The starting design is a 91-residue minibinder whose target is a putative pterin-4-alpha-carbinolamine dehydratase from a Chitinivibrionales bacterium. All structures here are models, and every verdict on binding is a computed prediction rather than a measurement.

Target: MSLAEKKCKPCEAGTPPLDEQQENELIEQLKGWHLNRQGKHKISKTFEFPGFLDAVRFVVELGHVAEAEGHHPDIHVYYNKVVVDLWTHKIGGLSENDFVMAAKADQINLAAARP

Starting design: GEEEEEEEELRRRKRIFKFFLKILKAMKEAMENGEKEARIRLSDDGFIEFPLAPPPGMSPEEFEKEMEKEFEEFEEELEEEFEELEEELES

Structure prediction before any mutation:
Amino acid sequence: MSLAEKKCKPCEAGTPPLDEQQENELIEQLKGWHLNRQGKHKISKTFEFPGFLDAVRFVVELGHVAEAEGHHPDIHVYYNKVVVDLWTHKIGGLSENDFVMAAKADQINLAAARP
Amino acid sequence: GEEEEEEEELRRRKRIFKFFLKILKAMKEAMENGEKEARIRLSDDGFIEFPLAPPPGMSPEEFEKEMEKEFEEFEEELEEEFEELEEELES
């Protein structure tokens, strides 16, 4: 089962974050995501679009997927570029949910243009 | 059946449309107030942030002009699409 096919699971406070070996194994299943270990561990990717409204449409679709999964990214919109940061606040680091959401974000970006 | 599936899709599109409007209103208010960013909270642990600064290669004047144009065009398109969706549900 690919990461994009998985569902996010509830993450309880006190659950330890993934260790670095687990992070490395999961990031290998993604393309273009950067793992940042300075401070709290997070993964990030910049998505680029033809224009501002295309970027906003991506953000809205990602927001609805995040609501359905119960796991929400931090999203920074720089006109036609969108930076998606994923980490799990309750545990102060990375969980499998962050990588599941990253894969789902990639699938949104690959979808056909809306009419 | 098929009619129920179409109604659920229309409700989803309405929720998406309202979310678009919420984002655009937050950005317009922040720009009018001279703020450097607009922020919409998704939940307890997620957010959307729009730094209200031009991208590299665009002057501040170009940025403001383009943003005003995009907001106006987008609002008009979405309002028309929303009204059409309501008419389809009523018929």

The binder's second strand pairs with the target's backbone from Pro73 to Val77. Its first helix lies against the target's Val56 and Val60, while a loop and its second helix gather around the target's Phe52, Leu53 and Tyr79. Each candidate makes replacements in the incumbent, the best design so far.

## F50Y+P51V

On the binder's second strand, Phe50 touches the target's Phe52 and Val77, and Pro51 touches its Tyr78. How does F50Y+P51V change binding?

It leaves predicted binding about as is, so the incumbent stays. Tyr50 keeps the same partners, and Val51, with the amide hydrogen that proline lacks, adds a backbone hydrogen bond to target Val77. Binder Glu70 loses its bond to target Tyr79, perhaps offsetting this.

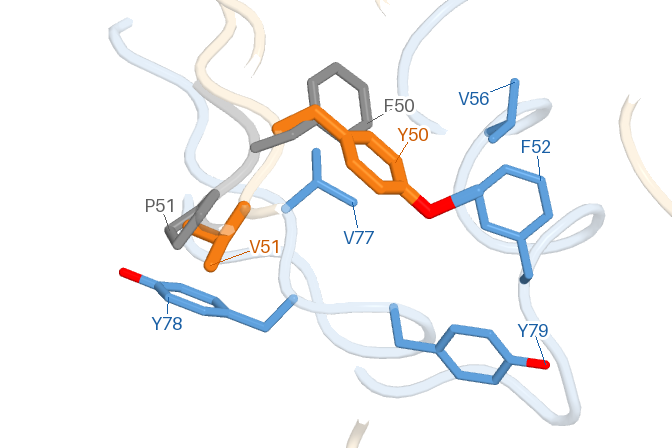
F50Y+P51V near target Phe52, Val77 and Tyr78, with old side chains gray, new ones orange and target residues blue. Each close-up shows one of several predicted models, with close polar atoms joined by dashes; the description keeps to bonds found in a majority of the models.

## R15Y

Arg15, in the binder's first helix, only grazes target His64. Would R15Y be a gain or a loss?

A predicted gain, and this becomes the incumbent. Tyr15 lies against the target's Gly63, His64 and Glu67 and hydrogen-bonds to the Gly63 backbone. Glycine's lack of a side chain probably leaves room for the ring.

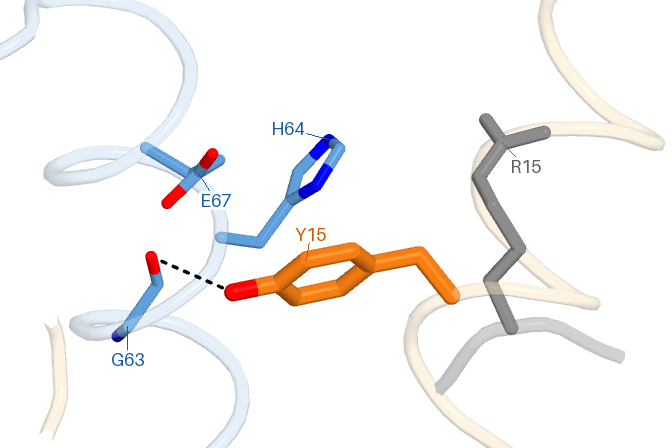
R15Y beside target Gly63, His64 and Glu67.

## F20M+F50L

The binder's Phe20, in the first helix, covers target Val56, Arg57 and Val60, while Phe50 meets target Phe52 and Val77. Does F20M+F50L favour or disfavour binding?

It is predicted to do neither and is set aside. Met20 keeps only Val60 and Leu50 only Val77, while binder Ile16 gains target Glu61. Hydrophobic character may matter more here than the rings do.

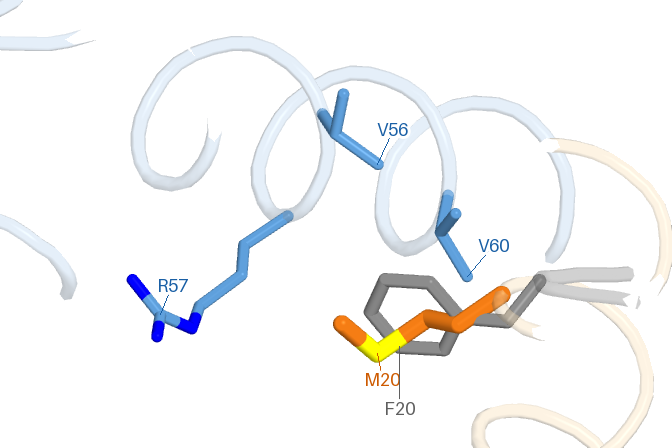
F20M beside target Val56, Arg57 and Val60.

## R12K

Arg12, in the binder's first helix, forms a salt bridge with target Glu61 and touches His64. Is R12K at least as good as the incumbent?

Yes, it is predicted to match the incumbent, which stays. Lysine preserves both interactions, suggesting that either long, positive side chain serves.

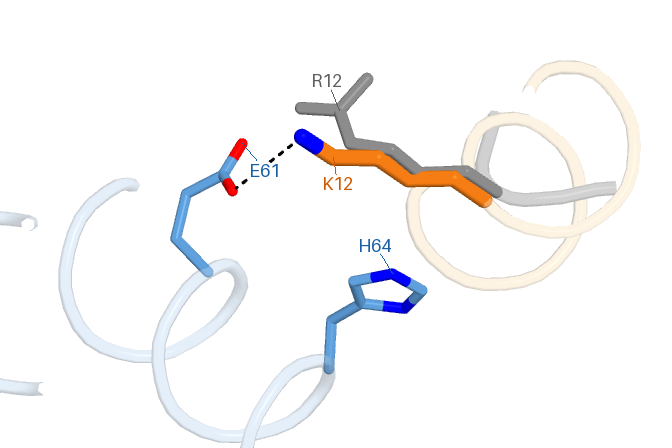
R12K beside target Glu61 and His64.

## F47L+E70A

The binder's strand residue Phe47 makes backbone bonds with target Pro73 and Ile75 and rests on Asp74 and His76. Glu70, in the second helix, now just brushes target Phe52, Leu53 and Tyr79. Is F47L+E70A the better binder?

No, it is predicted to be worse. Ala70 touches Leu53, and Leu47 bonds to Asp74 and Ile75, but the ring's packing and the Pro73 bond are gone. Those losses may be responsible, though neither replacement is tested alone.

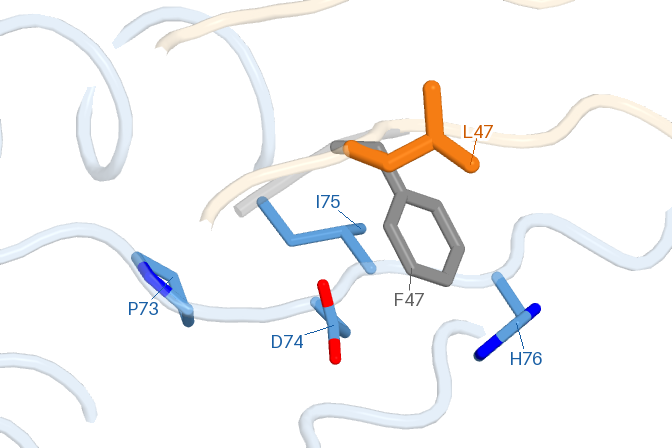
F47L beside target Pro73, Asp74, Ile75 and His76.

## L42I+E70R

Leu42, on the binder's first strand, rests on target His72, and Glu70 is only lightly engaged. How does L42I+E70R alter the interaction?

The predicted interaction is greatly diminished, and the model cannot place the binder reliably. Altered branching or the reversed charge could be at fault, but there are no dependable contacts to decide between them.

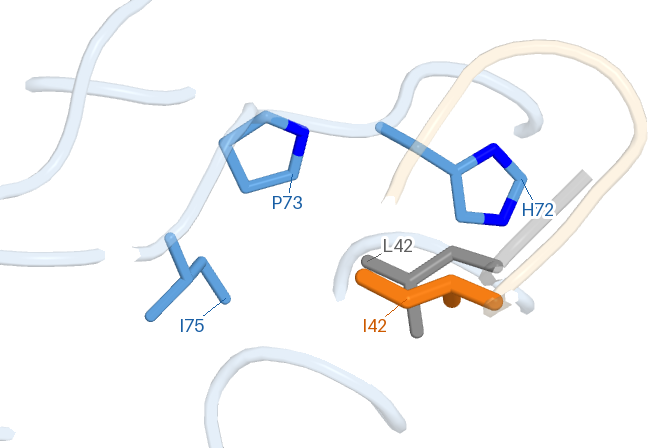
L42I with target His72, Pro73 and Ile75.

## F19D

Phe19, in the binder's first helix, sits on target Val60 and Gly63. What does F19D do to binding?

It sharply erodes predicted binding, leaving no trustworthy arrangement of the complex. Aspartate probably fails because it removes a large nonpolar surface and puts a charge against a hydrophobic patch.

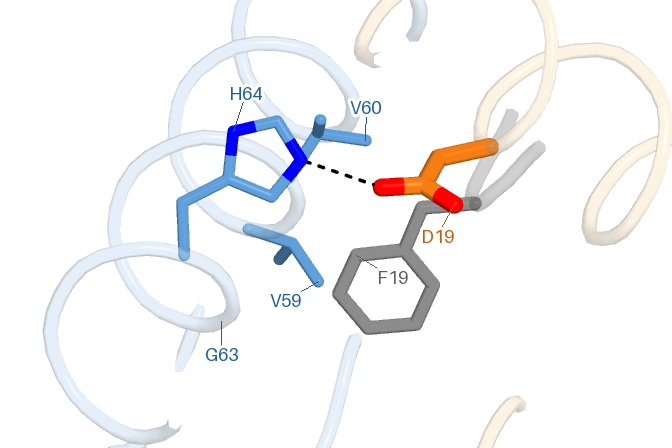
F19D with target Val59, Val60, Gly63 and His64.

## F47L+E73D

The binder's Phe47 lies along the target strand from Pro73 to His76, whereas its Glu73, in the second helix, has no lasting target contact. Would F47L+E73D be a gain or a loss?

A large predicted loss. Neither new residue holds a steady contact, and binder Phe19 loses target Gly63. Both candidates with Leu47 fare poorly, which casts suspicion on it, although aspartate may also weaken the helix.

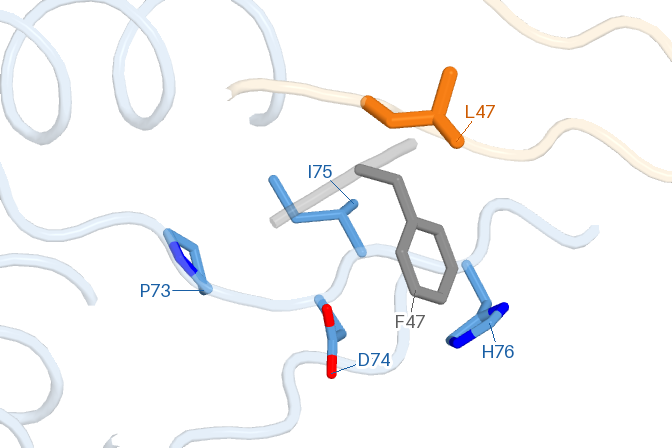
F47L with target Pro73, Asp74, Ile75 and His76.

## P55T

Pro55, in the loop after the binder's second strand, touches target Tyr79. Does P55T favour or disfavour binding?

It disfavours binding in the model. Thr55 touches target Tyr78 instead, while binder Glu66 picks up Tyr79. Proline's rigid ring may hold the loop in a more suitable shape.

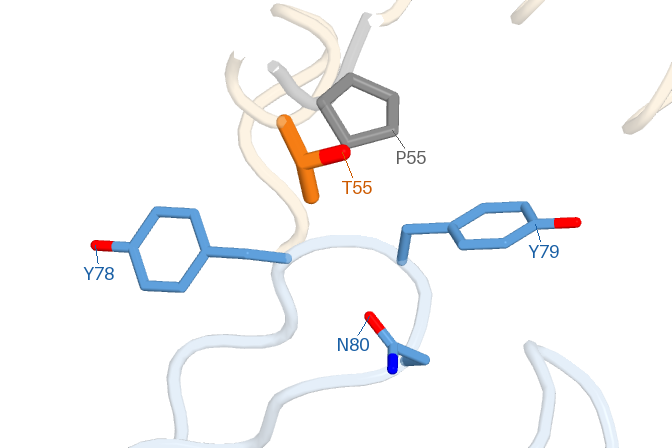
P55T near target Tyr78, Tyr79 and Asn80.

## F50M+E66N

The binder's Phe50 contacts target Phe52 and Val77, and Glu66, in the second helix, skims target Tyr79. Can F50M+E66N keep up with the incumbent?

Yes, it is predicted to draw level, and the incumbent stays. Met50 keeps Val77, Asn66 remains marginal, and binder Ile23 gains target Val56. Position 50 again seems tolerant of another hydrophobic side chain.

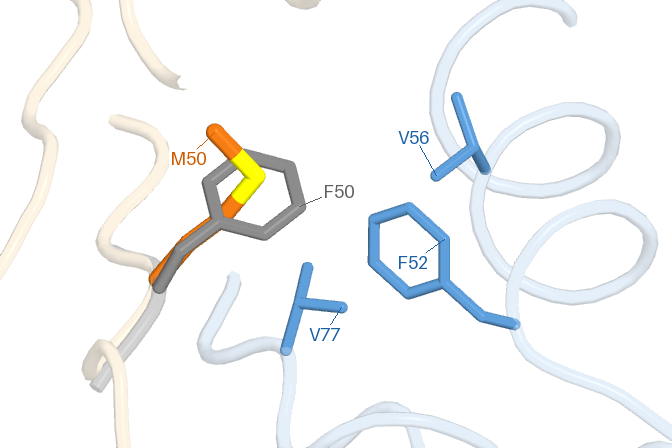
F50M near target Phe52, Val56 and Val77.

## I16Q+F47E

Ile16, in the binder's first helix, touches target Val60, and Phe47 rests on target Asp74 and His76. Is I16Q+F47E the better binder?

No, it is predicted to be far worse. Gln16 keeps Val60 and adds a hydrogen bond to target Glu61, but Glu47 retains only the Ile75 backbone pairing, and binder Phe19 loses target Gly63. Trading a ring for a negative charge beside Asp74 is a plausible cause.

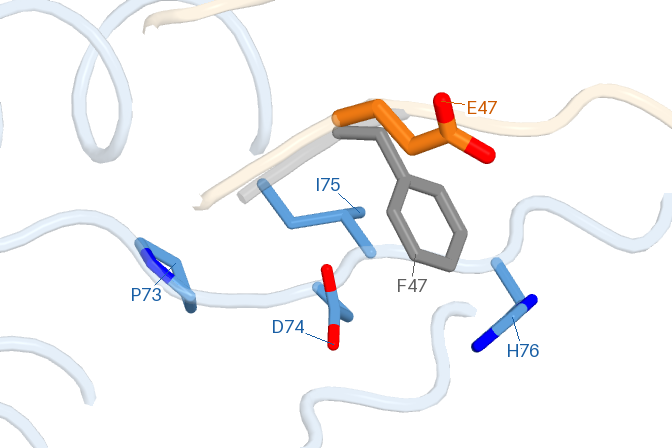
F47E with target Pro73, Asp74, Ile75 and His76.

## S43G+P51I

The binder's loop residue Ser43 touches and hydrogen-bonds to target His72, and Pro51 meets target Tyr78. How does S43G+P51I alter the interaction?

The predicted interaction is enhanced, and both replacements enter the incumbent. Gly43 nearly lets go of His72, while Ile51 keeps Tyr78 and bonds to the target's Val77 backbone. Binder Leu42 gains target Pro73, and Phe50 gains target Val56. Longer strand pairing may help, but F50Y+P51V made that bond without benefit, so the credit stays with the pair.

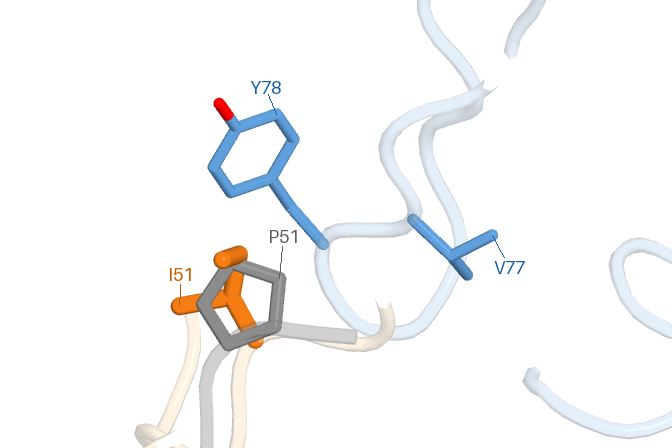
P51I beside target Val77 and Tyr78.

## M58S+F63A

The binder's Met58, in the loop, and Phe63, in the second helix, both press on target Tyr79. How does M58S+F63A change binding?

It severely erodes predicted binding. Ser58 makes no steady contact and Ala63 hardly reaches Tyr79. Shrinking both side chains probably strips away much of that ring's hydrophobic cover.

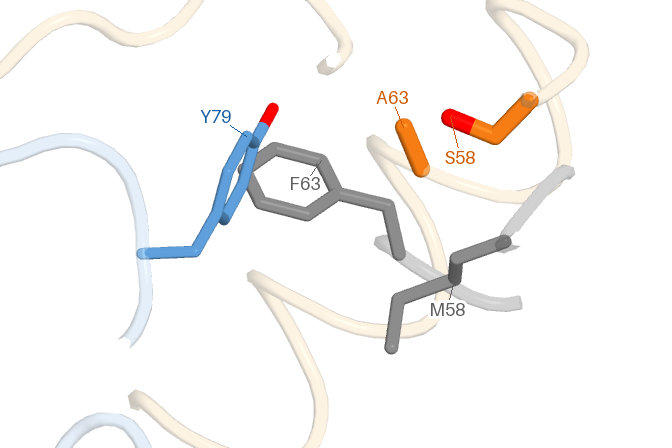
M58S+F63A around target Tyr79.

## I48V+F74L

The binder's strand residue Ile48 touches target Val59 and Ile75, and Phe74, in the second helix, touches target Leu53 and Val56. Would I48V+F74L be a gain or a loss?

A large predicted gain, giving a new incumbent. Val48 keeps both partners, while Leu74 only brushes Leu53. Binder Phe19 now reaches target Val59, and Glu66 hydrogen-bonds to target Tyr79. Smaller side chains may let the helices settle closer, though the two effects cannot be separated.

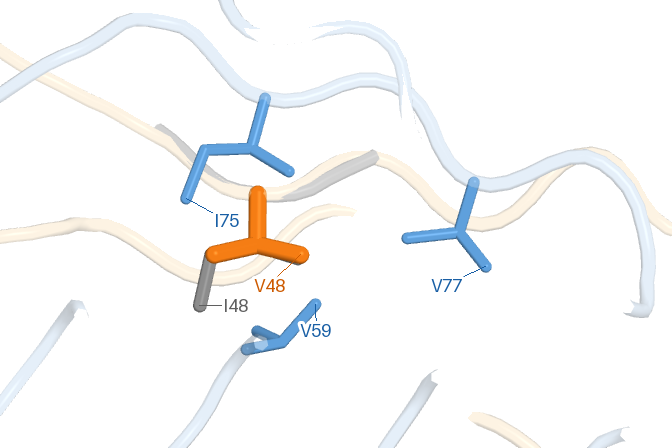
I48V near target Val59, Ile75 and Val77.

## F47I+M67Q

The binder's Phe47 still covers target Asp74 and His76, and Met67, in the second helix, touches target Phe52 and Tyr79. Does F47I+M67Q favour or disfavour binding?

It is predicted to disfavour binding. Ile47 keeps the strand pairing but loses His76, and Gln67 has no stable contact. Binder Phe19 and Ile23 also lose target contacts. The reduced nonpolar packing seems to outweigh a new hydrogen bond from binder Glu49 to target His76.

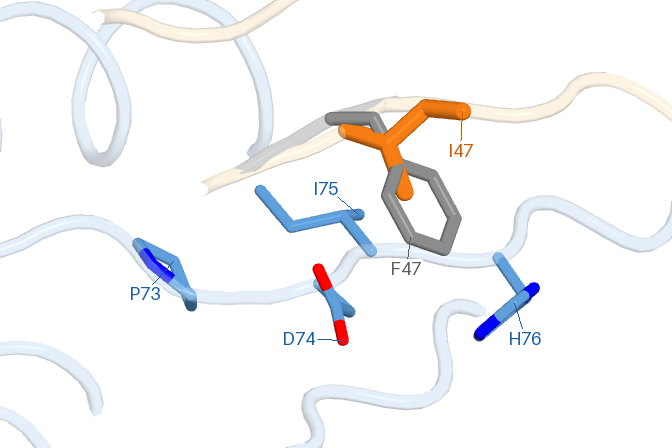
F47I beside target Pro73, Asp74, Ile75 and His76.

## I16Y+E70Y

The binder's Ile16 touches target Val60, and Glu70 now rests on target Phe52. Does I16Y+E70Y at least equal the incumbent?

No, it is predicted to fall short. Tyr16 adds target Arg57 and Pro115, and Tyr70 adds target Leu53. However, binder Phe19 loses target Gly63 and Glu66 loses target Tyr79, so the added bulk may be displacing better contacts.

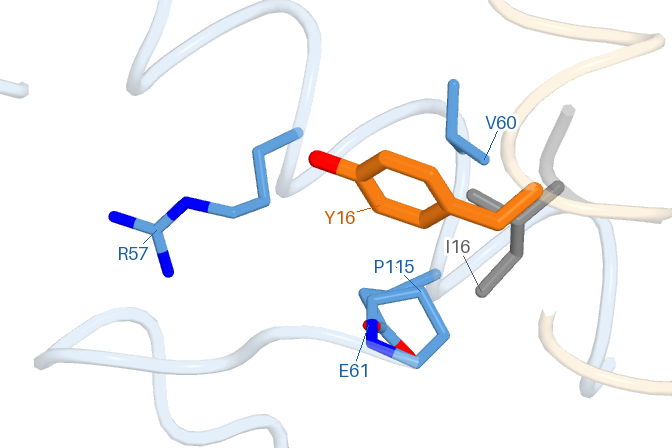
I16Y near target Arg57, Val60, Glu61 and Pro115.

## F50K

The binder's Phe50 now nestles among target Phe52, Val56 and Val77. Is F50K the better binder?

No, it is predicted to be far worse, and no reliable binding position emerges. Earlier candidates tolerated tyrosine, leucine and methionine here, so the likely problem is burying a charge among nonpolar residues.

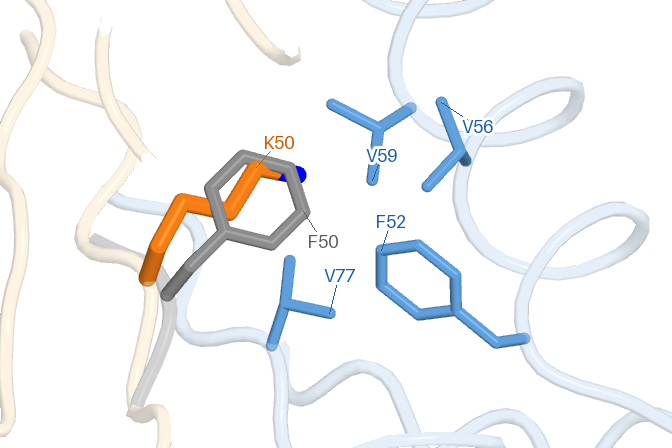
F50K with target Phe52, Val56, Val59 and Val77.

## The design and its target

The best design carries R15Y+S43G+I48V+P51I+F74L. It is predicted to bind far better than the starting design, with a confidently modelled interface.

Final design: GEEEEEEEELRRRKYIFKFFLKILKAMKEAMENGEKEARIRLGDDGFVEFILAPPPGMSPEEFEKEMEKEFEELEEELEEEFEELEEELES

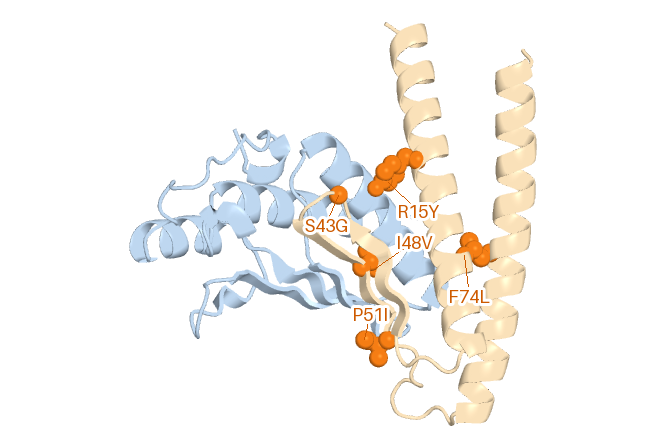
The final complex, with the target pale blue, the binder pale orange and side chains that differ from the start as orange spheres.

The predictions favour a binder strand paired with the target's Pro73 to Val77. On that strand they favour phenylalanine at 47, a compact hydrophobic residue at 48, an uncharged, largely nonpolar one at 50, and isoleucine at 51, adopted together with Gly43.

In the binder's first helix, they favour Tyr15 against target Gly63 and His64, Phe19 over target Val59 and Val60, and arginine or lysine at 12 beside target Glu61. Around the target's Phe52 and Tyr79, they favour keeping binder Pro55 and the large nonpolar Met58, Phe63 and Met67.

The models argue against charges at binder positions 19 and 50, replacing Phe47, and shrinking the cover over target Tyr79. They also discourage assuming that bigger is better: two added tyrosines lower predicted binding, while the smaller Val48 and Leu74 together raise it greatly.